Interviewer: Which surface of the target does this binder cover?

Designer: The target is methylated-DNA--[protein]-cysteine S-methyltransferase from Actinomycetes, a DNA repair protein. The helical minibinder lies across a patch of helices and loops, where arginines sit among small and nonpolar side chains.

Interviewer: The target sequence is: MGSDSTTSPGSSATAESLMLRAIEETLPGGTVTAFVDDDEVLRAAGFGPIGHVAERLLTGPSAGWQWVEYAGAHPVRDAAAAYRDGDHRALDRYPVSQPGTELMQSTWRALRQVTPGAPVSYAELARIAGAPRAVRAVASACARNRIAPFVPCHRAIKTGGGLGGYAYGLAVKEALLRAETT

The starting binder is: MLSKEEKEEIVQRAFEKSEKSAEKLVNLPEFIRNLTWSEEDKLQFFIDYIEDYLSKLFKDEYPEADDDEIDEIYDAAVERARKRIKEYLKSLQ

In silico complex, binder last:
């Protein structure tokens, strides 16, 4: 707990502030930073150093959330270890919470239902999410995912098998997909 | 196929639904003035709600709309949101 921690001064109460623990772990594709709350719920995650991931993800509805680096034991580390050991659904089962519309939430839930090793097209994902006419919006929800790879947006690909995009680069997406085929 | 009038009606309803959803979550004037949210973040907030409304609409009310019509309506609704945010911010100066 250092004196360099970011603090938010008192202001209008239009949104709640959170204090998160920032945890680094190793997964296929590289170092993942996970931001967990006091109830051990994952509120943001992505590939890269803590500072870069915070700058990328703690924006908009999450702007002003604070964090401290945490080096101790934590269930999120256990989930990462289980995933590395071949339990490809270990991350899918970890409790998560991120802000989003009903469509975004349905899309993120649908992603977690996709069988590891059997990625789906964005059109198929839209059908699973209950919004078959909203393929553009479903793809957008994948790009807006703030909890990769625990919400597994890497499991959505283009019709015809091309990878499409990935917020952390196609090499990371490919590494995750390859790890899930074993 | 949707008529020009139907498309405009859908665009207006999508924009209005996004505003009402935003009002439930934040004080809209303060949200727009909040400098910790970029103009792009504010616009994306409205886009998220427009997309949510349109997904239900094209599933339930206009299943016959084709992809080009859906894209046209989406683009128009986003542009209306962009214009509204810029006009509001300008009016505060």
């Amino acid at each position: 707990m250092g004196s360099d921690s970011t603090t938010s001064p008192g202001s209008s109460a239009t949104a709640e502030s959170l204090m998160l623990r920032a945890i680094e772990e190793t997964l296929p594709g590289g170092t993942v930073t996970a931001f967990v709350d006091d109830d051990e719920v994952l509120r943001a995650a992505g590939f890269g150093p803590i500072g870069h991931v915070a700058e990328r993800l703690l924006t908009g509805p999450s702007a002003g959330w604070q964090w401290v680096e945490y080096a101790g034991a934590h269930p999120v580390r256990d989930a990462a270890a289980a995933y590395r050991d071949g339990d490809h659904r270990a991350l899918d089962r970890y409790p998560v919470s991120q802000p989003g519309t009903e469509l975004m939430q349905s899309t993120w839930r649908a992603l977690r239902q996709v069988t590891p090793g059997a990625p789906v097209s964005y059109a198929e994902l839209a059908r699973i999410a209950g919004a078959p006419r909203a393929v553009r919006a479903v793809a957008s929800a994948c790009a807006r995912n703030r909890i990769a790879p625990f919400v597994p947006c890497h499991r959505a690909i283009k019709t015809g098998g091309g990878l499409g995009g990935y917020a952390y680069g196609l090499a990371v997406k490919e590494a995750l997909l390859r790890a899930e085929t074993t | 196929m949707l008529s020009k009038e139907e498309k405009e009606e859908i665009v207006q309803r999508a924009f209005e639904k996004s505003e009402k959803s935003a009002e439930k979550l934040v004080n809209l004037p303060e949200f727009i003035r909040n400098l910790t949210w970029s103009e792009e973040d504010k616009l994306q907030f409205f886009i998220d709600y427009i997309e949510d409304y349109l997904s239900k609409l094209f599933k339930d009310e206009y299943p016959e709309a084709d992809d080009d019509e859906i894209d046209e309506i989406y683009d128009a609704a986003v542009e209306r949101a962009r214009k509204r945010i810029k006009e509001y911010l300008k009016s505060l100066q």

How should I read the outcomes?

Designer: Structures and outcomes alike are computed, and no experiment confirms them. Each variant is compared with its parent, the best design up to that point. Mutations are always in the binder.

Interviewer: What do D71A and D75R do?

Designer: They bring a large predicted loss. Both helix 4 aspartates form salt bridges with target R136 in the parent, and the variant has no reliable placement. Removing those acids and putting a positive charge near R136 probably spoils the attraction.

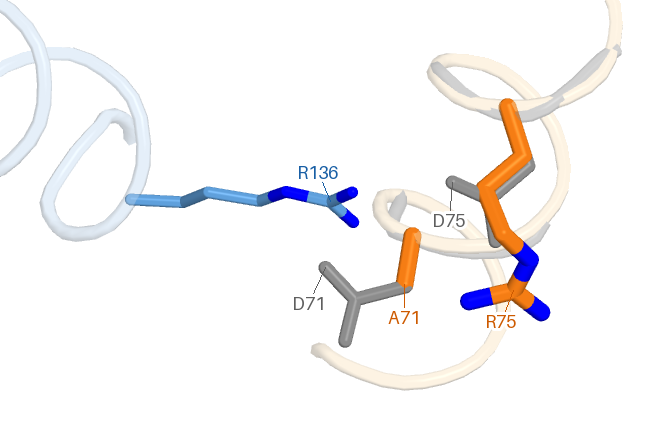
D71A and D75R near target R136, with old side chains gray, new ones orange and target residues blue. Dashes in these pictures mark polar contacts in a single prediction; the text follows the consensus of the predictions, so the two can differ.

Interviewer: And W37M, D52V and P63Y?

Designer: The predicted loss is large, with no dependable binding arrangement. In the parent, loop residue W37 rests against target G60 and P61, D52 in helix 3 hydrogen-bonds to the backbone of target E102 and L103, and the P63 backbone bonds to target R133. Valine's side chain cannot make hydrogen bonds, but any of these mutations could be responsible.

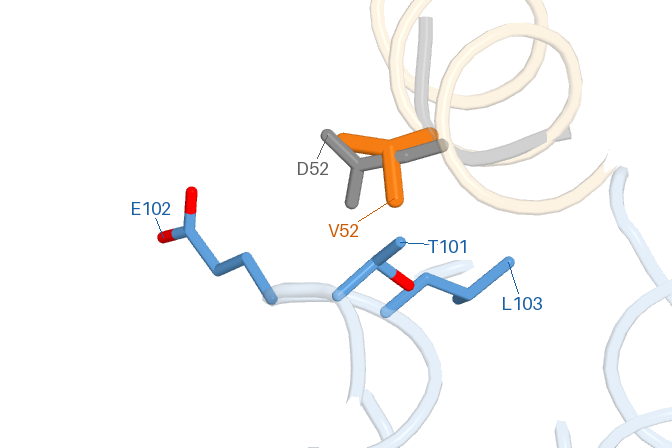
D52V beside target T101, E102 and L103.

Interviewer: What about I32V with F45Y?

Designer: That is a predicted gain, and it becomes the parent. Neither position, in helices 2 and 3 respectively, touches the target consistently before or after. Binder Y62 gains a backbone hydrogen bond to target R133, while binder K59 loses its bond to target G130. The effect may be indirect.

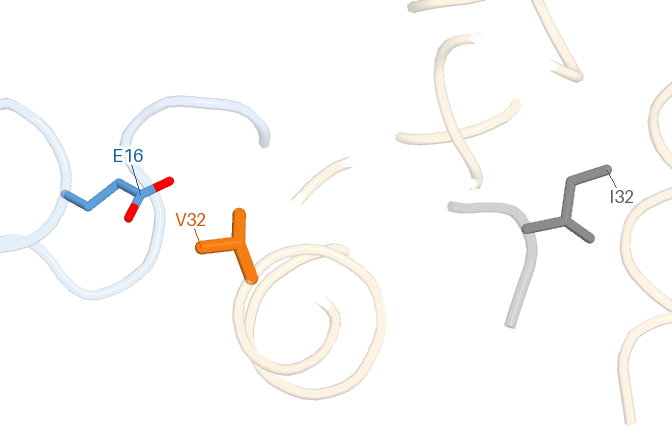
I32V with target E16.

Interviewer: How do E51A, D52N and Y74F fare?

Designer: They give a predicted loss, and the binder moves. A51 gives up glutamate's hydrogen bond to target S140 and only grazes L103 and A137. N52 still bonds to the target backbone, while F74 keeps target R136 but leaves A137. Binder Y62 also loses its R133 bond, so the cause is hard to isolate.

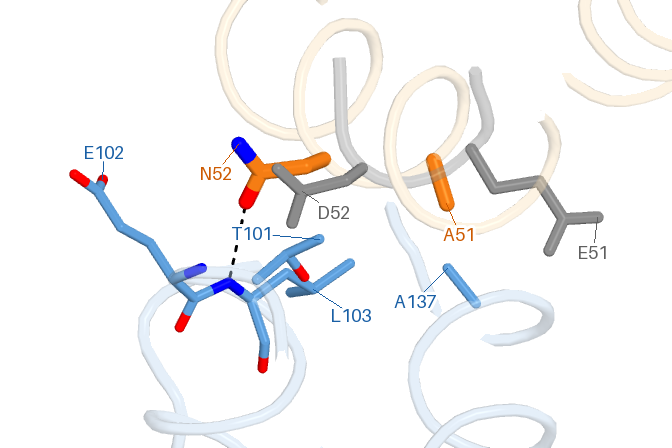
D52N and E51A with target T101, E102, L103 and A137.

Interviewer: What follows from Y49D and Y62F?

Designer: A large predicted loss, leaving the binder's placement uncertain. Y49 in helix 3 lies against target T101, and a small charged aspartate may replace that ring poorly. Loop residue Y62 bonds to target R133 through its backbone, which phenylalanine shares, so that contact doesn't explain any harm from Y62F.

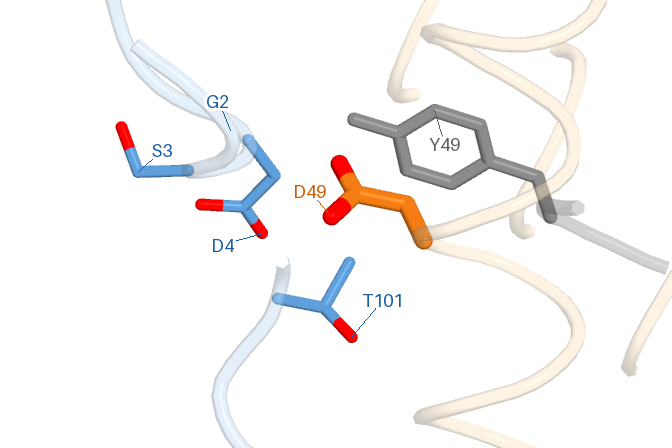
Y49D with target G2, S3, D4 and T101.

Interviewer: And Q44N with E51V?

Designer: The prediction is essentially unchanged, so the parent stays. In helix 3, N44 meets target R144 as glutamine does. V51 trades the hydrogen bond to target S140 for nonpolar contact with A137, and the binder shifts. That bond therefore seems dispensable.

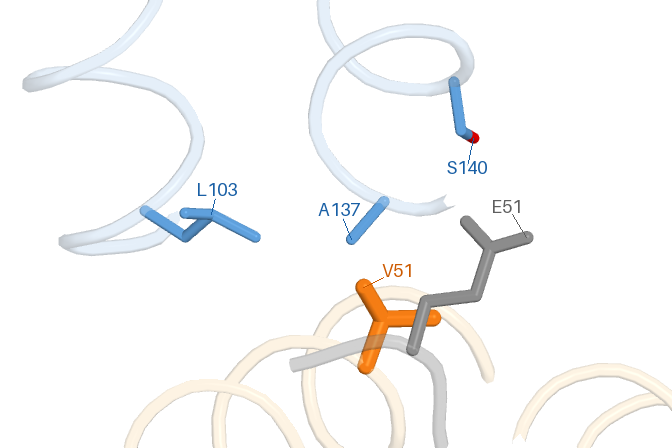
E51V with target L103, A137 and S140.

Interviewer: What happens with V32N and D52A?

Designer: The pair causes a large predicted loss, and no convincing complex emerges. Alanine cannot reproduce the D52 side chain's bond to the backbone of target L103. V32 has no lasting target contact, though a polar replacement might disturb the binder's own fold.

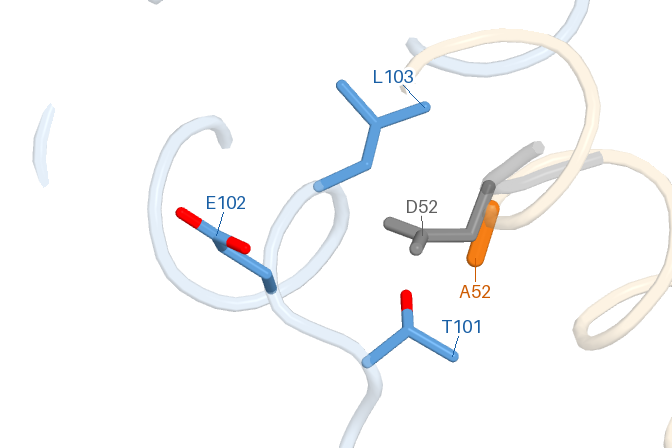
D52A beside target T101, E102 and L103.

Interviewer: How about K56R, A65V and I70Q?

Designer: Here the predicted loss is large, with no trustworthy docking. In the parent, K56 in helix 3 pairs with target E102, while the A65 loop backbone and I70 in helix 4 both meet target R133. Arginine keeps the positive charge, so I suspect the mutations around R133, but cannot separate them.

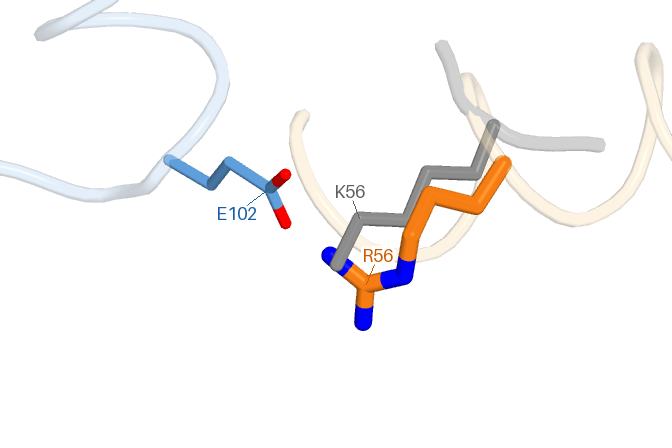
K56R beside target E102.

Interviewer: What do Y49H, P63K and Y74F produce?

Designer: A predicted gain, and all three carry forward. H49 keeps a ring against target T101, and K63 only brushes R133, like proline. F74 retains target A137 but leaves R136. A nonpolar ring suits an alanine surface, yet these contacts don't clearly explain the gain, and Y74F also appears in an earlier losing variant.

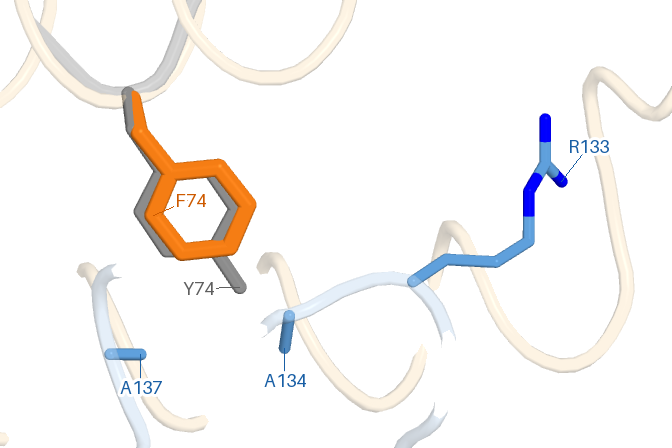
Y74F with target R133, A134 and A137.

Interviewer: And I73A with F74Y?

Designer: They leave the prediction about level, and neither is kept. Position 73 in helix 4 stays off the target, and either ring at 74 contacts target A137. The hydroxyl appears to matter little here.

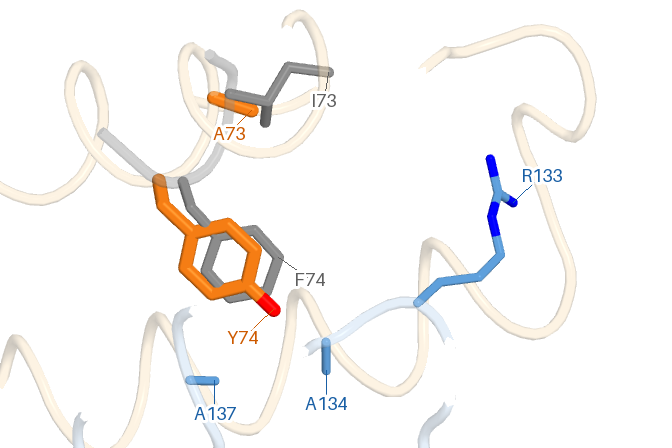
F74Y and I73A with target R133, A134 and A137.

Interviewer: What comes of L35T and E51M?

Designer: This variant shows a predicted gain and becomes the parent. Loop position 35 makes no regular target contact either way. M51 replaces the hydrogen bond to target S140 with close contact against both A137 and S140, while binder D52 loses its backbone bond to target E102. A long, uncharged side chain plausibly fits these small residues well, although L35T may contribute.

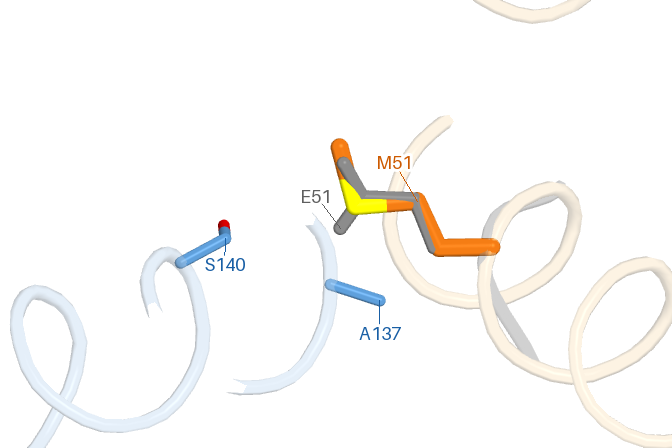
E51M against target A137 and S140.

Interviewer: What about S55Y and A65Y?

Designer: There is no appreciable predicted change, so they are set aside. In helix 3, Y55 extends serine's contact with target L103 to E102 and A131. Y65 keeps the backbone bond to target R133. The binder repositions and picks up other contacts, but touching more of the target brings no advantage here.

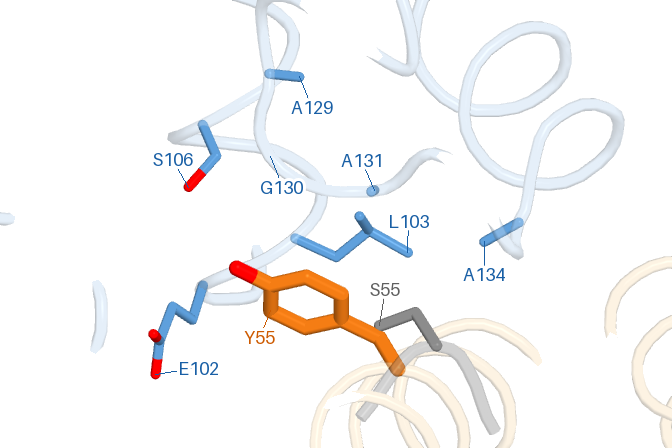
S55Y with target E102, L103, A131 and neighboring residues.

Interviewer: How do N34F and F58W compare?

Designer: They come out as a predicted loss. Loop position 34 gives up a faint contact with target P9 and G10. W58 in helix 3 keeps the backbone bond to target R133 and also leans on that residue. However, the binder shifts, and its F74 leaves target A134 and A137, which may outweigh the addition.

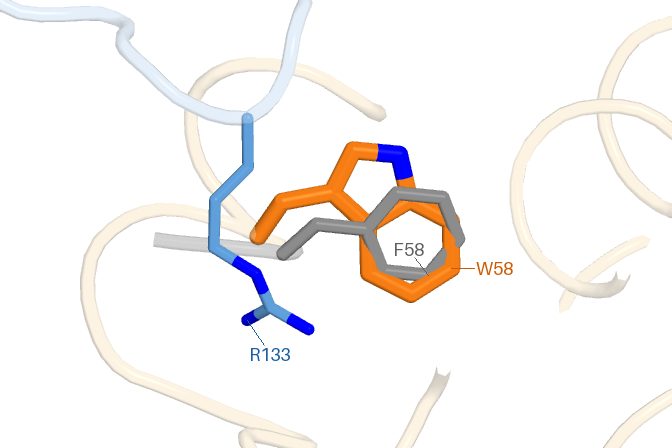
F58W beside target R133.

Interviewer: And S55V with D75M?

Designer: A predicted loss results. V55 adds target A134 to the L103 contact as the binder moves. M75 still touches target R136 but cannot form aspartate's salt bridge. That missing charge pair is the likelier cause, consistent with the D71A and D75R variant.

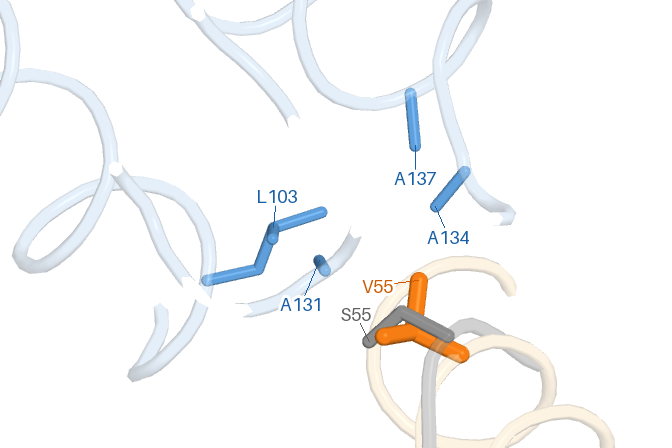
S55V with target L103, A131, A134 and A137.

Interviewer: What do W37I and I70M do?

Designer: They produce a large predicted loss. I37 loses tryptophan's contact with target G60 and P61, including the hydrogen bond to the G60 backbone. M70 still meets target R133, but the binder is displaced, with its D41 leaving G60 and its F74 leaving A134 and A137. This suggests that tryptophan's broad ring and NH group anchor that edge, though I70M may share responsibility.

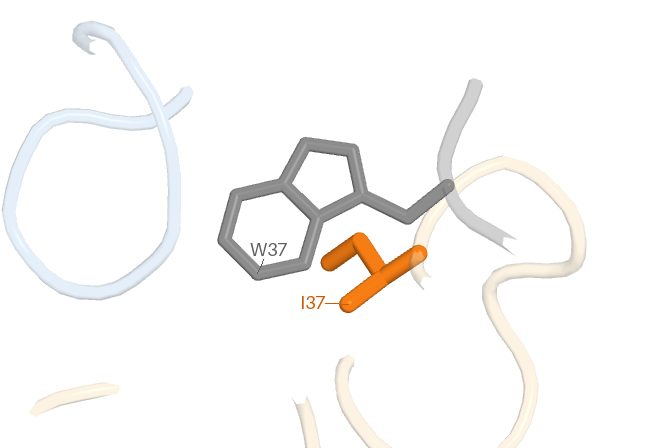
W37I, with no target residue close enough to be drawn.

Interviewer: How about E30R and H49F?

Designer: The outcome is a predicted loss. Position 30 in helix 2 has no persistent target contact with either charge. F49 loses histidine's contact with target T101, and the binder shifts. Tyrosine and histidine both hold that contact, so a ring with a polar group may suit the threonine better.

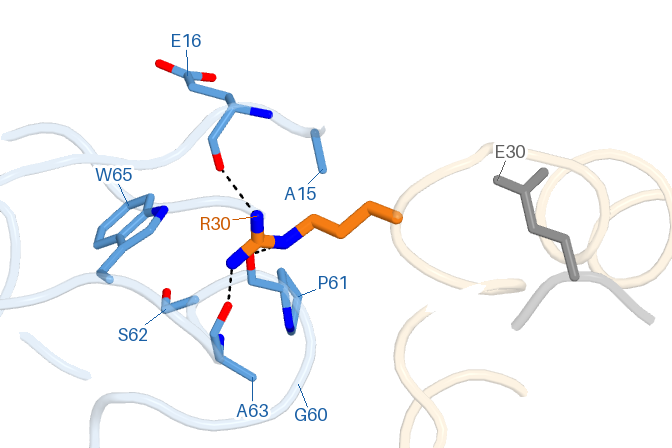
E30R with target E16, G60, P61 and neighboring residues.

Interviewer: And Y62R with I70L?

Designer: Together they give a large predicted loss. R62 lacks tyrosine's backbone bond to target R133, and binder F58 loses its own, although L70 still touches that arginine. A positive charge nearby, or losing the tyrosine side chain, may unsettle the loop that receives R133.

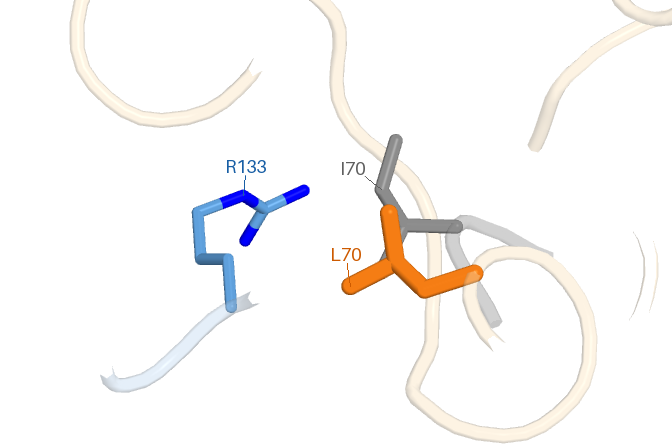
I70L beside target R133.

Interviewer: Which design is best overall?

Designer: The one carrying I32V, L35T, F45Y, Y49H, E51M, P63K and Y74F. It represents a large predicted gain over the start, with a confidently modelled interface.

Its sequence is: MLSKEEKEEIVQRAFEKSEKSAEKLVNLPEFVRNTTWSEEDKLQYFIDHIMDYLSKLFKDEYKEADDDEIDEIFDAAVERARKRIKEYLKSLQ

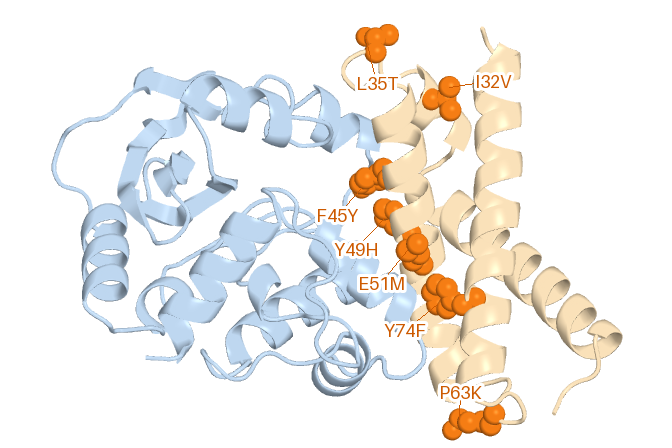
The final complex, with the target pale blue, the binder pale orange and side chains that differ from the start as orange spheres.

Interviewer: So what does this target want from a binder?

Designer: The predictions favor complementing its arginines. Binder D75 pairs with target R136, and D48 with R144. Target R133 bonds to the backbone of binder F58, E61, Y62 and A65, with I70 alongside. Every variant altering Y62 or I70 is a large predicted loss, though always with other mutations present.

They also favor binder W37 against target G60 and P61, and a hydrogen-bonding side chain such as D52 facing the target L103 backbone, with binder K56 pairing with E102. Around target A137, uncharged side chains fit well: methionine at 51, and phenylalanine or tyrosine at 74. Target T101 seems to prefer histidine or tyrosine at binder position 49.

The predictions argue against removing the acid facing R136, putting nonpolar residues at 52, replacing W37, or adding bulk just to make more contacts. Because the mutations come in groups, each of these preferences remains an inference.